The target is an archaeal bis(5'-nucleosyl)-tetraphosphatase (asymmetrical).

Target sequence: MVDERSAGAVVFIMSSNGSGKPEYLLLHYTAGHWDFPKGNIEAGETEKEAAAREIREETGIADVEFVEGFRQIISYRYRKARRLVNKEVVLFLARTKTRDVTISHEHIGFAWKDYDEAMKQLTYKNAKSLLEAAAQFMMKKEKQQAA

Starting minibinder: MTKEEKEKLREKLRESIKKTIEKYKNTKDIKGFDRDAHKNLLEIVKKYDFLDDFMVFVFGPGGLESAKLYYEDPEEFLEAVDEFFELQD

In silico complex, binder last:
């Protein structure tokens, strides 16, 4: 049984010099960890509507384009005032052309990092695994387009 | 993980929590408390396969909701750690 659902995305921007290398947006949360933008799905929203809204609210980025075919689910359980909550987070892959970020008060910073630096910076294994999946997915699409 | 190893780890986590609670007692610094609590527990559990499960179980999806609860009621914080290990069996 799923008690709560959230949506978010791995947000990336292509290098400004045209090298074709993506940089990934990481948020520095007030608790000190680094993760991707995400938040609760509100009544009446699709998963992508919620992801886009949360990205806009947390970062100011309003021009995301979701990469078709990438959808990952992270499930976990957490304790909330002696209750156990089963939570599901749906993560997409989103392209932006906007590098300028305005963080919310829930965060203390942000960074655009290439794959290797993002893997070093991300705090949790699930976030690292998500980034790996996103990068592999993009490389797979590049090979299909080049072939 | 053996029962003895779990108990030693649980006690180490509880002692870390008690130290963090004492450091921030009467400060009303919820953000500092949250940051140190996360940092100290993460350092202890980062080598285990259940790292992610533990951190999200205790602290939830983010924000200051858990931190406010734990600051106002430190027994909730200790109980969250205890319950995590009880549910692993």
């Amino acid at each position: 049984m799923v008690d709560e659902r959230s949506a978010g995305a791995v947000v990336f921007i292509m290098s400004s010099n045209g090298s074709g290398k993506p940089e990934y947006l990481l948020l520095h949360y007030t608790a000190g960890h680094w993760d991707f933008p995400k938040g609760n799905i509100e009544a009446g929203e699709t998963e992508k509507e919620a992801a886009a809204r949360e990205i806009r609210e947390e970062t100011g980025i309003a021009d995301v384009e979701f990469v078709e075919g990438f959808r990952q689910i992270i499930s976990y359980r957490y304790r909330k005032a002696r209750r156990l909550v089963n939570k599901e987070v749906v993560l997409f892959l989103a392209r932006t052309k906007t590098r300028d970020v305005t963080i919310s008060h829930e965060h203390i910073g942000f960074a655009w990092k290439d794959y290797d630096e993002a893997m070093k910076q991300l705090t949790y294994k699930n976030a690292k695994s998500l980034l790996e999946a996103a990068a592999q997915f993009m490389m797979k699409k590049e090979k299909q387009q080049a072939a | 993980m053996t029962k003895e190893e779990k108990e030693k780890l649980r006690e180490k986590l509880r002692e870390s929590i008690k130290k963090t609670i004492e450091k921030y007692k009467n400060t009303k610094d919820i953000k500092g408390f949250d940051r140190d609590a996360h940092k100290n527990l993460l350092e202890i559990v980062k080598k285990y396969d259940f790292l992610d499960d533990f951190m999200v179980f205790v602290f939830g999806p983010g924000g200051l909701e858990s931190a406010k609860l734990y600051y106002e009621d430190p027994e909730e914080f200790l109980e969250a750690v205890d319950e995590f290990f009880e549910l692993q069996d």

All structures and effects on binding described here are computed, and none has been tested experimentally.

What happens when the starting binder receives L64M in helix 4 and L87A in helix 5?

Prediction: The design underperforms in silico, so the starting sequence remains the template, the best design so far. Position 64 makes no lasting contact either way. Binder Leu87 rests against target Leu84, whereas alanine only grazes target Arg77, so losing a hydrophobic contact is a plausible cost.

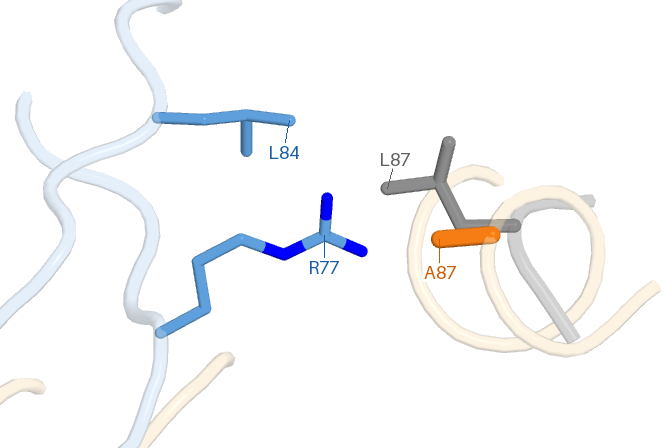
L87A near target Arg77 and Leu84, with the old side chain gray, the new one orange and target residues blue. Dashes in these pictures mark polar contacts in a single prediction; the text goes by what most predictions agree on, which may be fewer bonds.

How does the template respond to K31T in helix 2 and E76Q in helix 5?

Prediction: The calculation favors this pair, which becomes the template. Position 31 stays off the interface. Binder Gln76 gives up glutamate's salt bridges to target Arg79 and Arg82, but keeps the backbone hydrogen bond to Arg79 and the packing against Arg82. These contacts do not explain the gain.

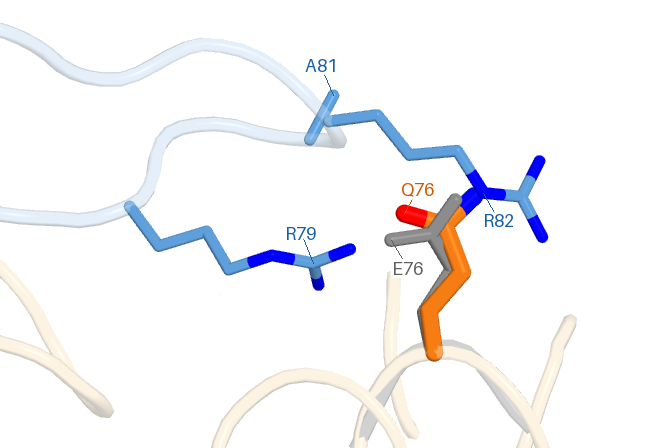
E76Q beside target Arg79, Ala81 and Arg82.

What follows from P61A, in the loop after helix 3, together with E79D in helix 5?

Prediction: The design comes out far behind and is dropped. Binder Pro61 touches target Tyr78 and Lys87, while alanine reaches only Tyr78. Binder Glu79 pairs with target Arg79 and Arg82, but the shorter aspartate holds only Arg82. Lost reach or a looser loop may outweigh the polar contacts gained elsewhere.

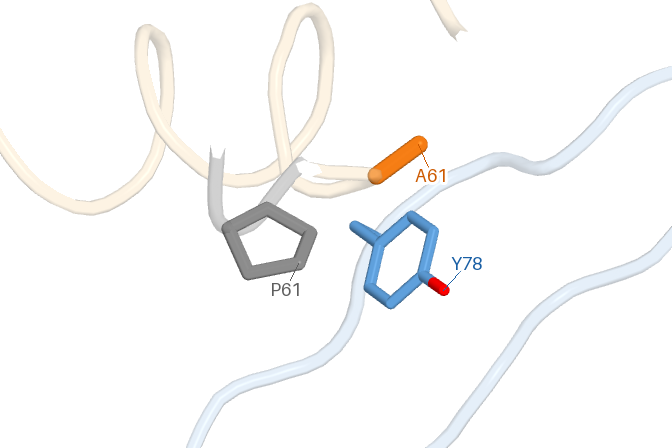
P61A near target Tyr78, with the old binder laid onto the new pose.

Suppose E11K in helix 1 accompanies the reversion Q76E. How does the design fare?

Prediction: It is disfavored by the calculation, and Gln76 stays. Position 11 has no stable contact before or after. Binder Glu76 regains a salt bridge to target Arg79 but stops packing against Arg82, and binder Pro61 leaves target Lys87. Both comparisons lean toward glutamine, though each includes a second mutation.

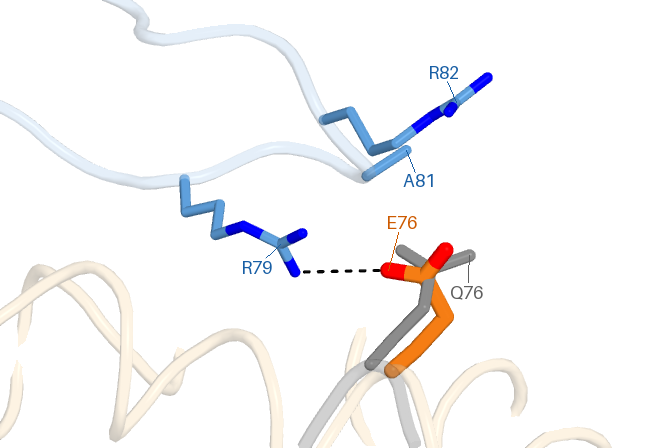
Q76E beside target Arg79, Ala81 and Arg82.

What do D52L and F57W, both in helix 3, do to the complex?

Prediction: They are predicted to destabilize it severely. Binder Asp52 hydrogen-bonds to target Asn126 and to the backbone of Lys125 and Asn126, none of which a leucine side chain can do. Binder Trp57 preserves phenylalanine's contacts with target Tyr78, Arg79 and Leu84, making position 52 the likelier cause, although binder Leu87 also loses Leu84.

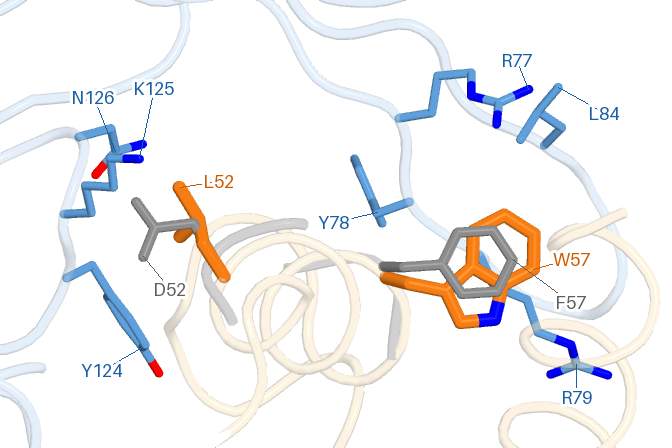
F57W and D52L among target Arg77, Tyr78, Arg79, Leu84, Tyr124, Lys125 and Asn126.

How does R35F in helix 2 combine with E83I in helix 5?

Prediction: The pair underperforms badly in silico. Binder Arg35 only brushes target Thr30 and Ala31, while phenylalanine settles against Gly32. Binder Ile83 touches target Arg79 but cannot form glutamate's salt bridge. That lost charge pairing may matter more than the new contacts binder His38 makes with target His33 and Tyr124.

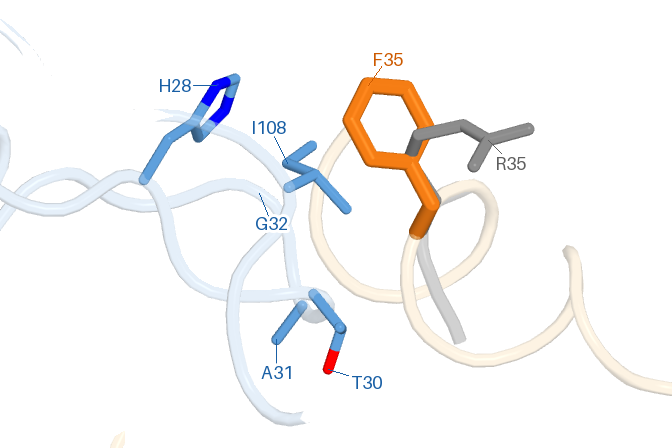
R35F near target His28, Thr30, Ala31, Gly32 and Ile108.

What is the effect of the loop mutation P61V with E65R in helix 4?

Prediction: The combination is predicted to be deleterious. Binder Val61 keeps proline's contact with target Lys87 but trades Tyr78 for Tyr76. At binder position 65, a glutamate that skims target Lys80 becomes a positive charge close to it. Repulsion, altered loop packing or both could be responsible.

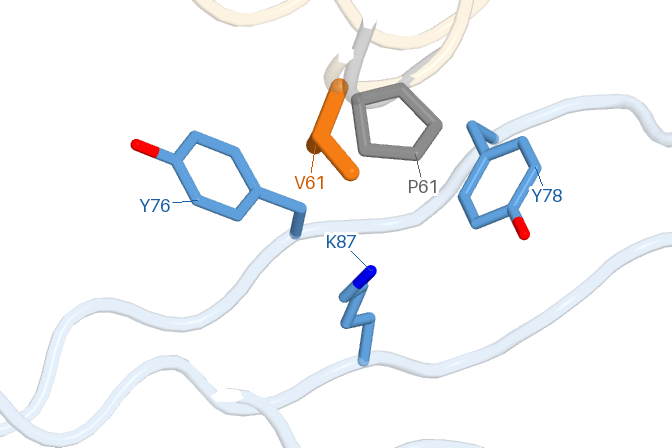
P61V among target Tyr76, Tyr78 and Lys87.

Where do L69I in helix 4 and E79W in helix 5 leave the design?

Prediction: It falls far behind in the prediction. Binder Ile69 touches target Ala81 as leucine does. Binder Trp79, however, forfeits glutamate's salt bridges to target Arg79 and Arg82 and hardly reaches Arg79. Binder Gln76 and Leu87 also lose contacts, suggesting that helix 5 is unsettled.

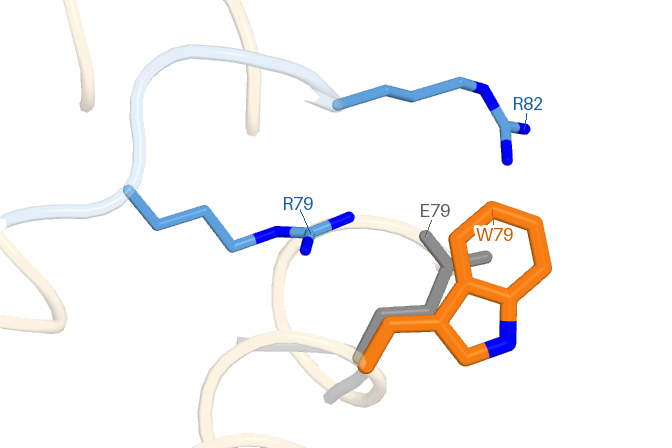
E79W near target Arg79 and Arg82.

What results from D49Y, in the loop before helix 3, plus A80W in helix 5?

Prediction: The calculation strongly disfavors them. Binder position 49 only grazes target Lys125 with either residue. Binder Trp80 presses against target Arg79 and Ala81, where alanine has little contact, but binder Phe57, Pro61 and Leu69 lose target Tyr78, Lys87 and Ala81, respectively. The bulky ring may displace its neighbors.

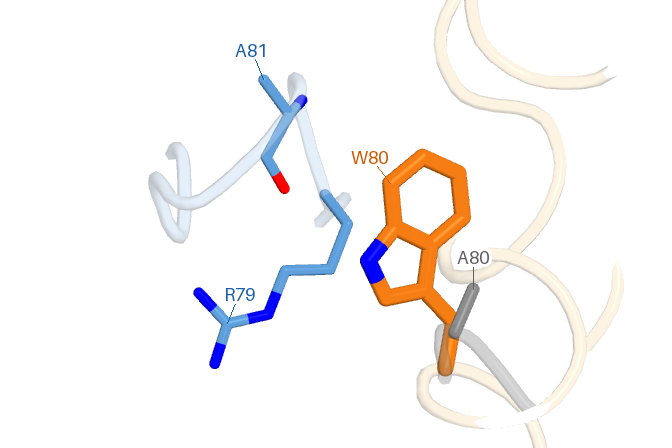
A80W beside target Arg79 and Ala81.

How does the template take D52V in helix 3 with E65Q in helix 4?

Prediction: A large destabilization of the complex is predicted. Binder Val52 retains only the contact with target Tyr124, losing all of aspartate's hydrogen bonds, while position 65 stays marginal to target Lys80. As with D52L, a nonpolar side chain seems poorly suited to the exposed backbone at the start of this target helix.

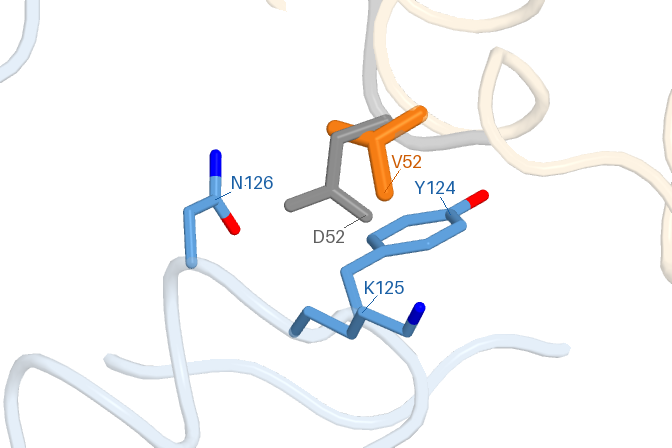
D52V facing target Tyr124, Lys125 and Asn126.

What happens with H38G in helix 2 and V56L in helix 3?

Prediction: This design outperforms the template in silico and replaces it. Binder Leu56 extends valine's contact with target Tyr76 to Tyr124 as well, plausibly filling space between the rings. Glycine gives up most of histidine's contact with target Ala31, while binder Asp34 gains hydrogen bonds to target Thr30 and the Ala31 backbone. Either mutation could contribute.

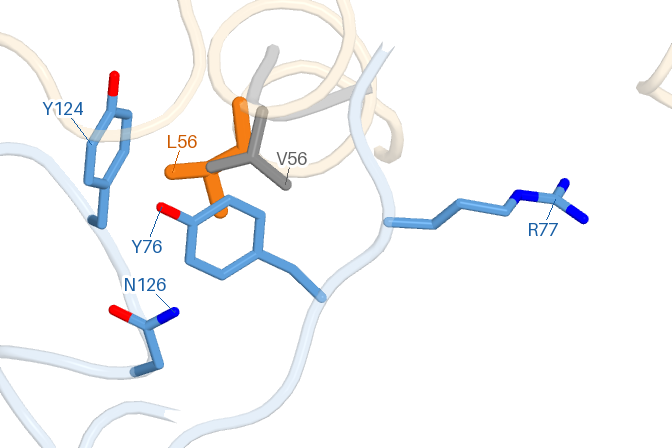
V56L among target Tyr76, Arg77, Tyr124 and Asn126.

What comes of placing Q76Y and A80R together in helix 5?

Prediction: The pair is predicted to be highly deleterious. Binder Tyr76 hydrogen-bonds to the backbone of target Ala81, but loses glutamine's contacts with Arg79 and Arg82. Binder Arg80 puts a positive charge against target Arg79, and binder Phe57 loses its backbone bond to that residue. Crowding and repulsion are both plausible.

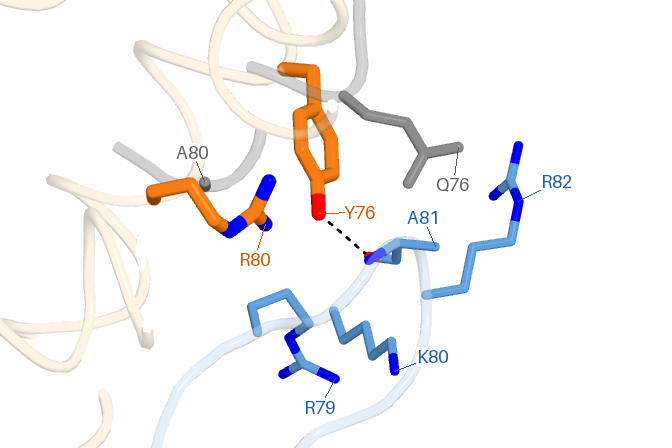
Q76Y and A80R beside target Arg79, Lys80, Ala81 and Arg82.

How does the design change with D34L and the reversion G38H, both in helix 2?

Prediction: It comes out ahead and becomes the template. Binder Leu34 sheds aspartate's hydrogen bonds but still lies against target Thr30 and Ala31, whose methyl groups may suit it. The restored binder His38 contacts target Ala31 and His33 and hydrogen-bonds to Tyr124. Binder Tyr48 and Asp52 also regain hydrogen bonds, so the gain may be shared.

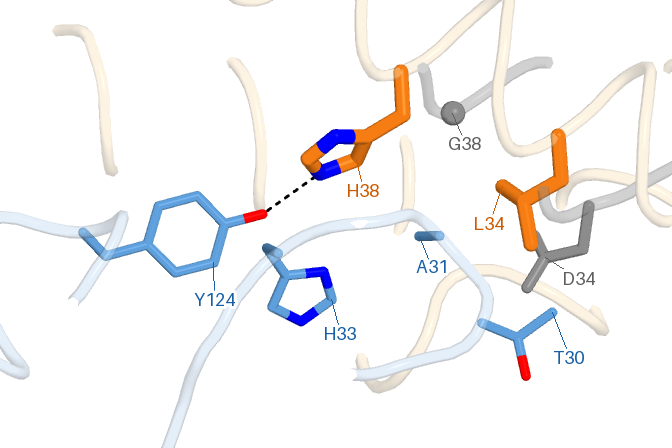
D34L and G38H near target Thr30, Ala31, His33 and Tyr124.

What about H38K in helix 2 with G62L in the loop after helix 3?

Prediction: The design is heavily disfavored by the calculation. Binder Lys38 still reaches target Ala31 and Tyr124, with a hydrogen bond replacing the packing against His33. Binder Leu62 meets target Tyr29, whereas glycine skims Ala31 and His33. Binder Leu34 and Leu42 lose target Thr30 and Thr123, so either larger side chain may shift helix 2.

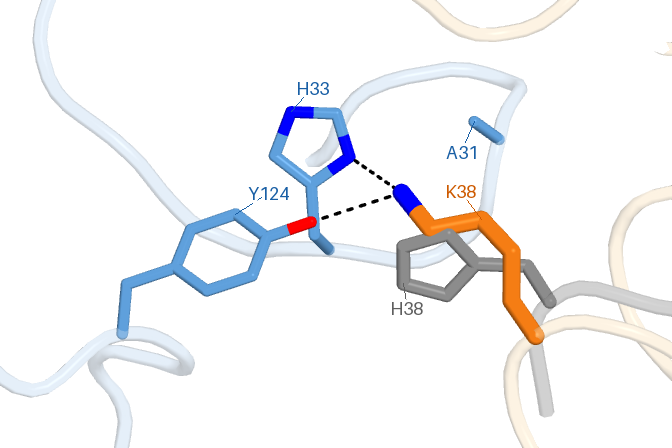
H38K near target Ala31, His33 and Tyr124.

How do F57S in helix 3 and A80H in helix 5 affect the complex?

Prediction: Together they are predicted to destabilize it. Binder Ser57 keeps the backbone bond to target Arg79 but lacks the ring that nestles among Tyr78, Arg79 and Leu84. Binder His80 gains contacts with target Arg79 and Ala81, yet binder Gln76 and Glu79 lose their bonds to Arg79. The added contacts apparently fail to compensate.

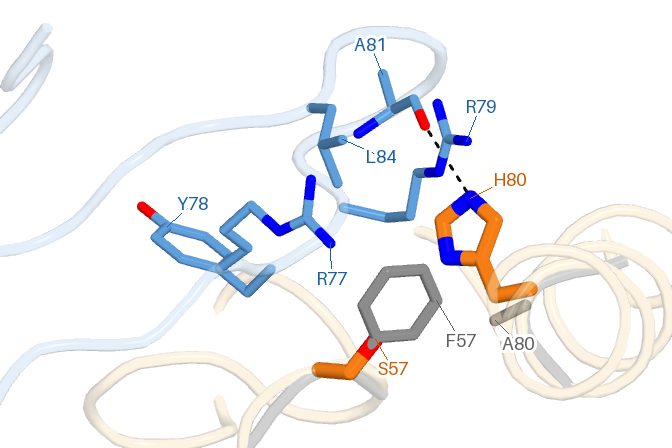
F57S and A80H among target Arg77, Tyr78, Arg79, Ala81 and Leu84.

What does R35F in helix 2 do alongside L51F in helix 3?

Prediction: The pair is predicted to be about neutral, and the template stays. Binder Phe35 adds target Ile108 to arginine's contact with Gly32, and binder Phe51 adds target Lys125 to leucine's contact with Tyr124. Losses at binder Leu42, Tyr48 and Asp52 may offset this. The result also points toward E83I as the earlier liability, although the templates differ.

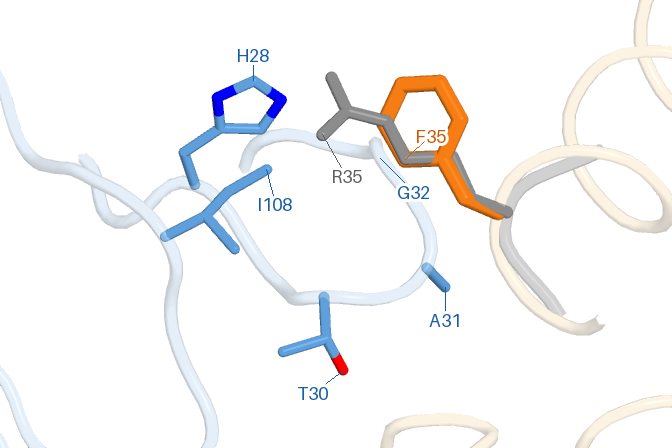
R35F near target His28, Thr30, Ala31, Gly32 and Ile108.

The best design overall carries K31T, D34L, V56L and E76Q. It comes out far ahead of the starting binder in the prediction, with a confidently modeled interface.

Final sequence: MTKEEKEKLREKLRESIKKTIEKYKNTKDITGFLRDAHKNLLEIVKKYDFLDDFMLFVFGPGGLESAKLYYEDPEQFLEAVDEFFELQD

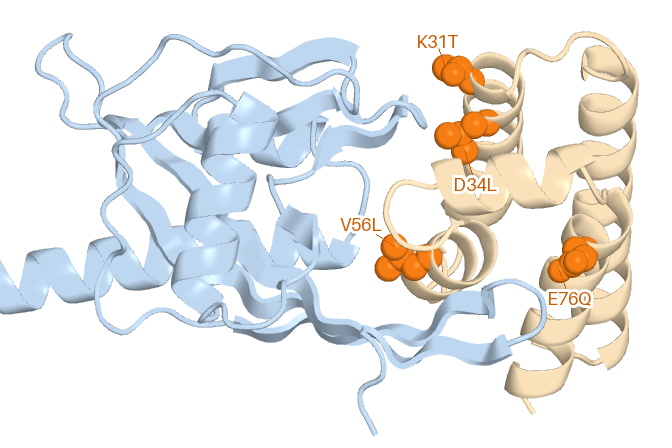
The final complex, with the target pale blue, the binder pale orange and side chains that differ from the start as orange spheres.

What does this target want from a binder? Because mutations come in pairs, individual preferences are inferences. Around target Tyr124, Lys125 and Asn126, the predictions favor a hydrogen-bonding aspartate at binder position 52, surrounded by hydrophobic Leu51, Met55 and Leu56, with Leu56 also reaching target Tyr76. Near target Thr30, Ala31 and His33, they favor binder Leu34 with His38.

Along target Tyr78 to Leu84, they favor an aromatic ring at binder position 57, Pro61 in the loop and a leucine at 87. Target Arg79 and Arg82 are best matched by binder Glu79 and Glu83, with neutral Gln76 alongside and a small alanine at 80.

The predictions argue against nonpolar residues at binder position 52, removing or shortening the glutamates at 79 and 83, positive charges facing target Arg79 or Lys80, and bulky residues at binder position 80 that add contacts while their neighbors lose them.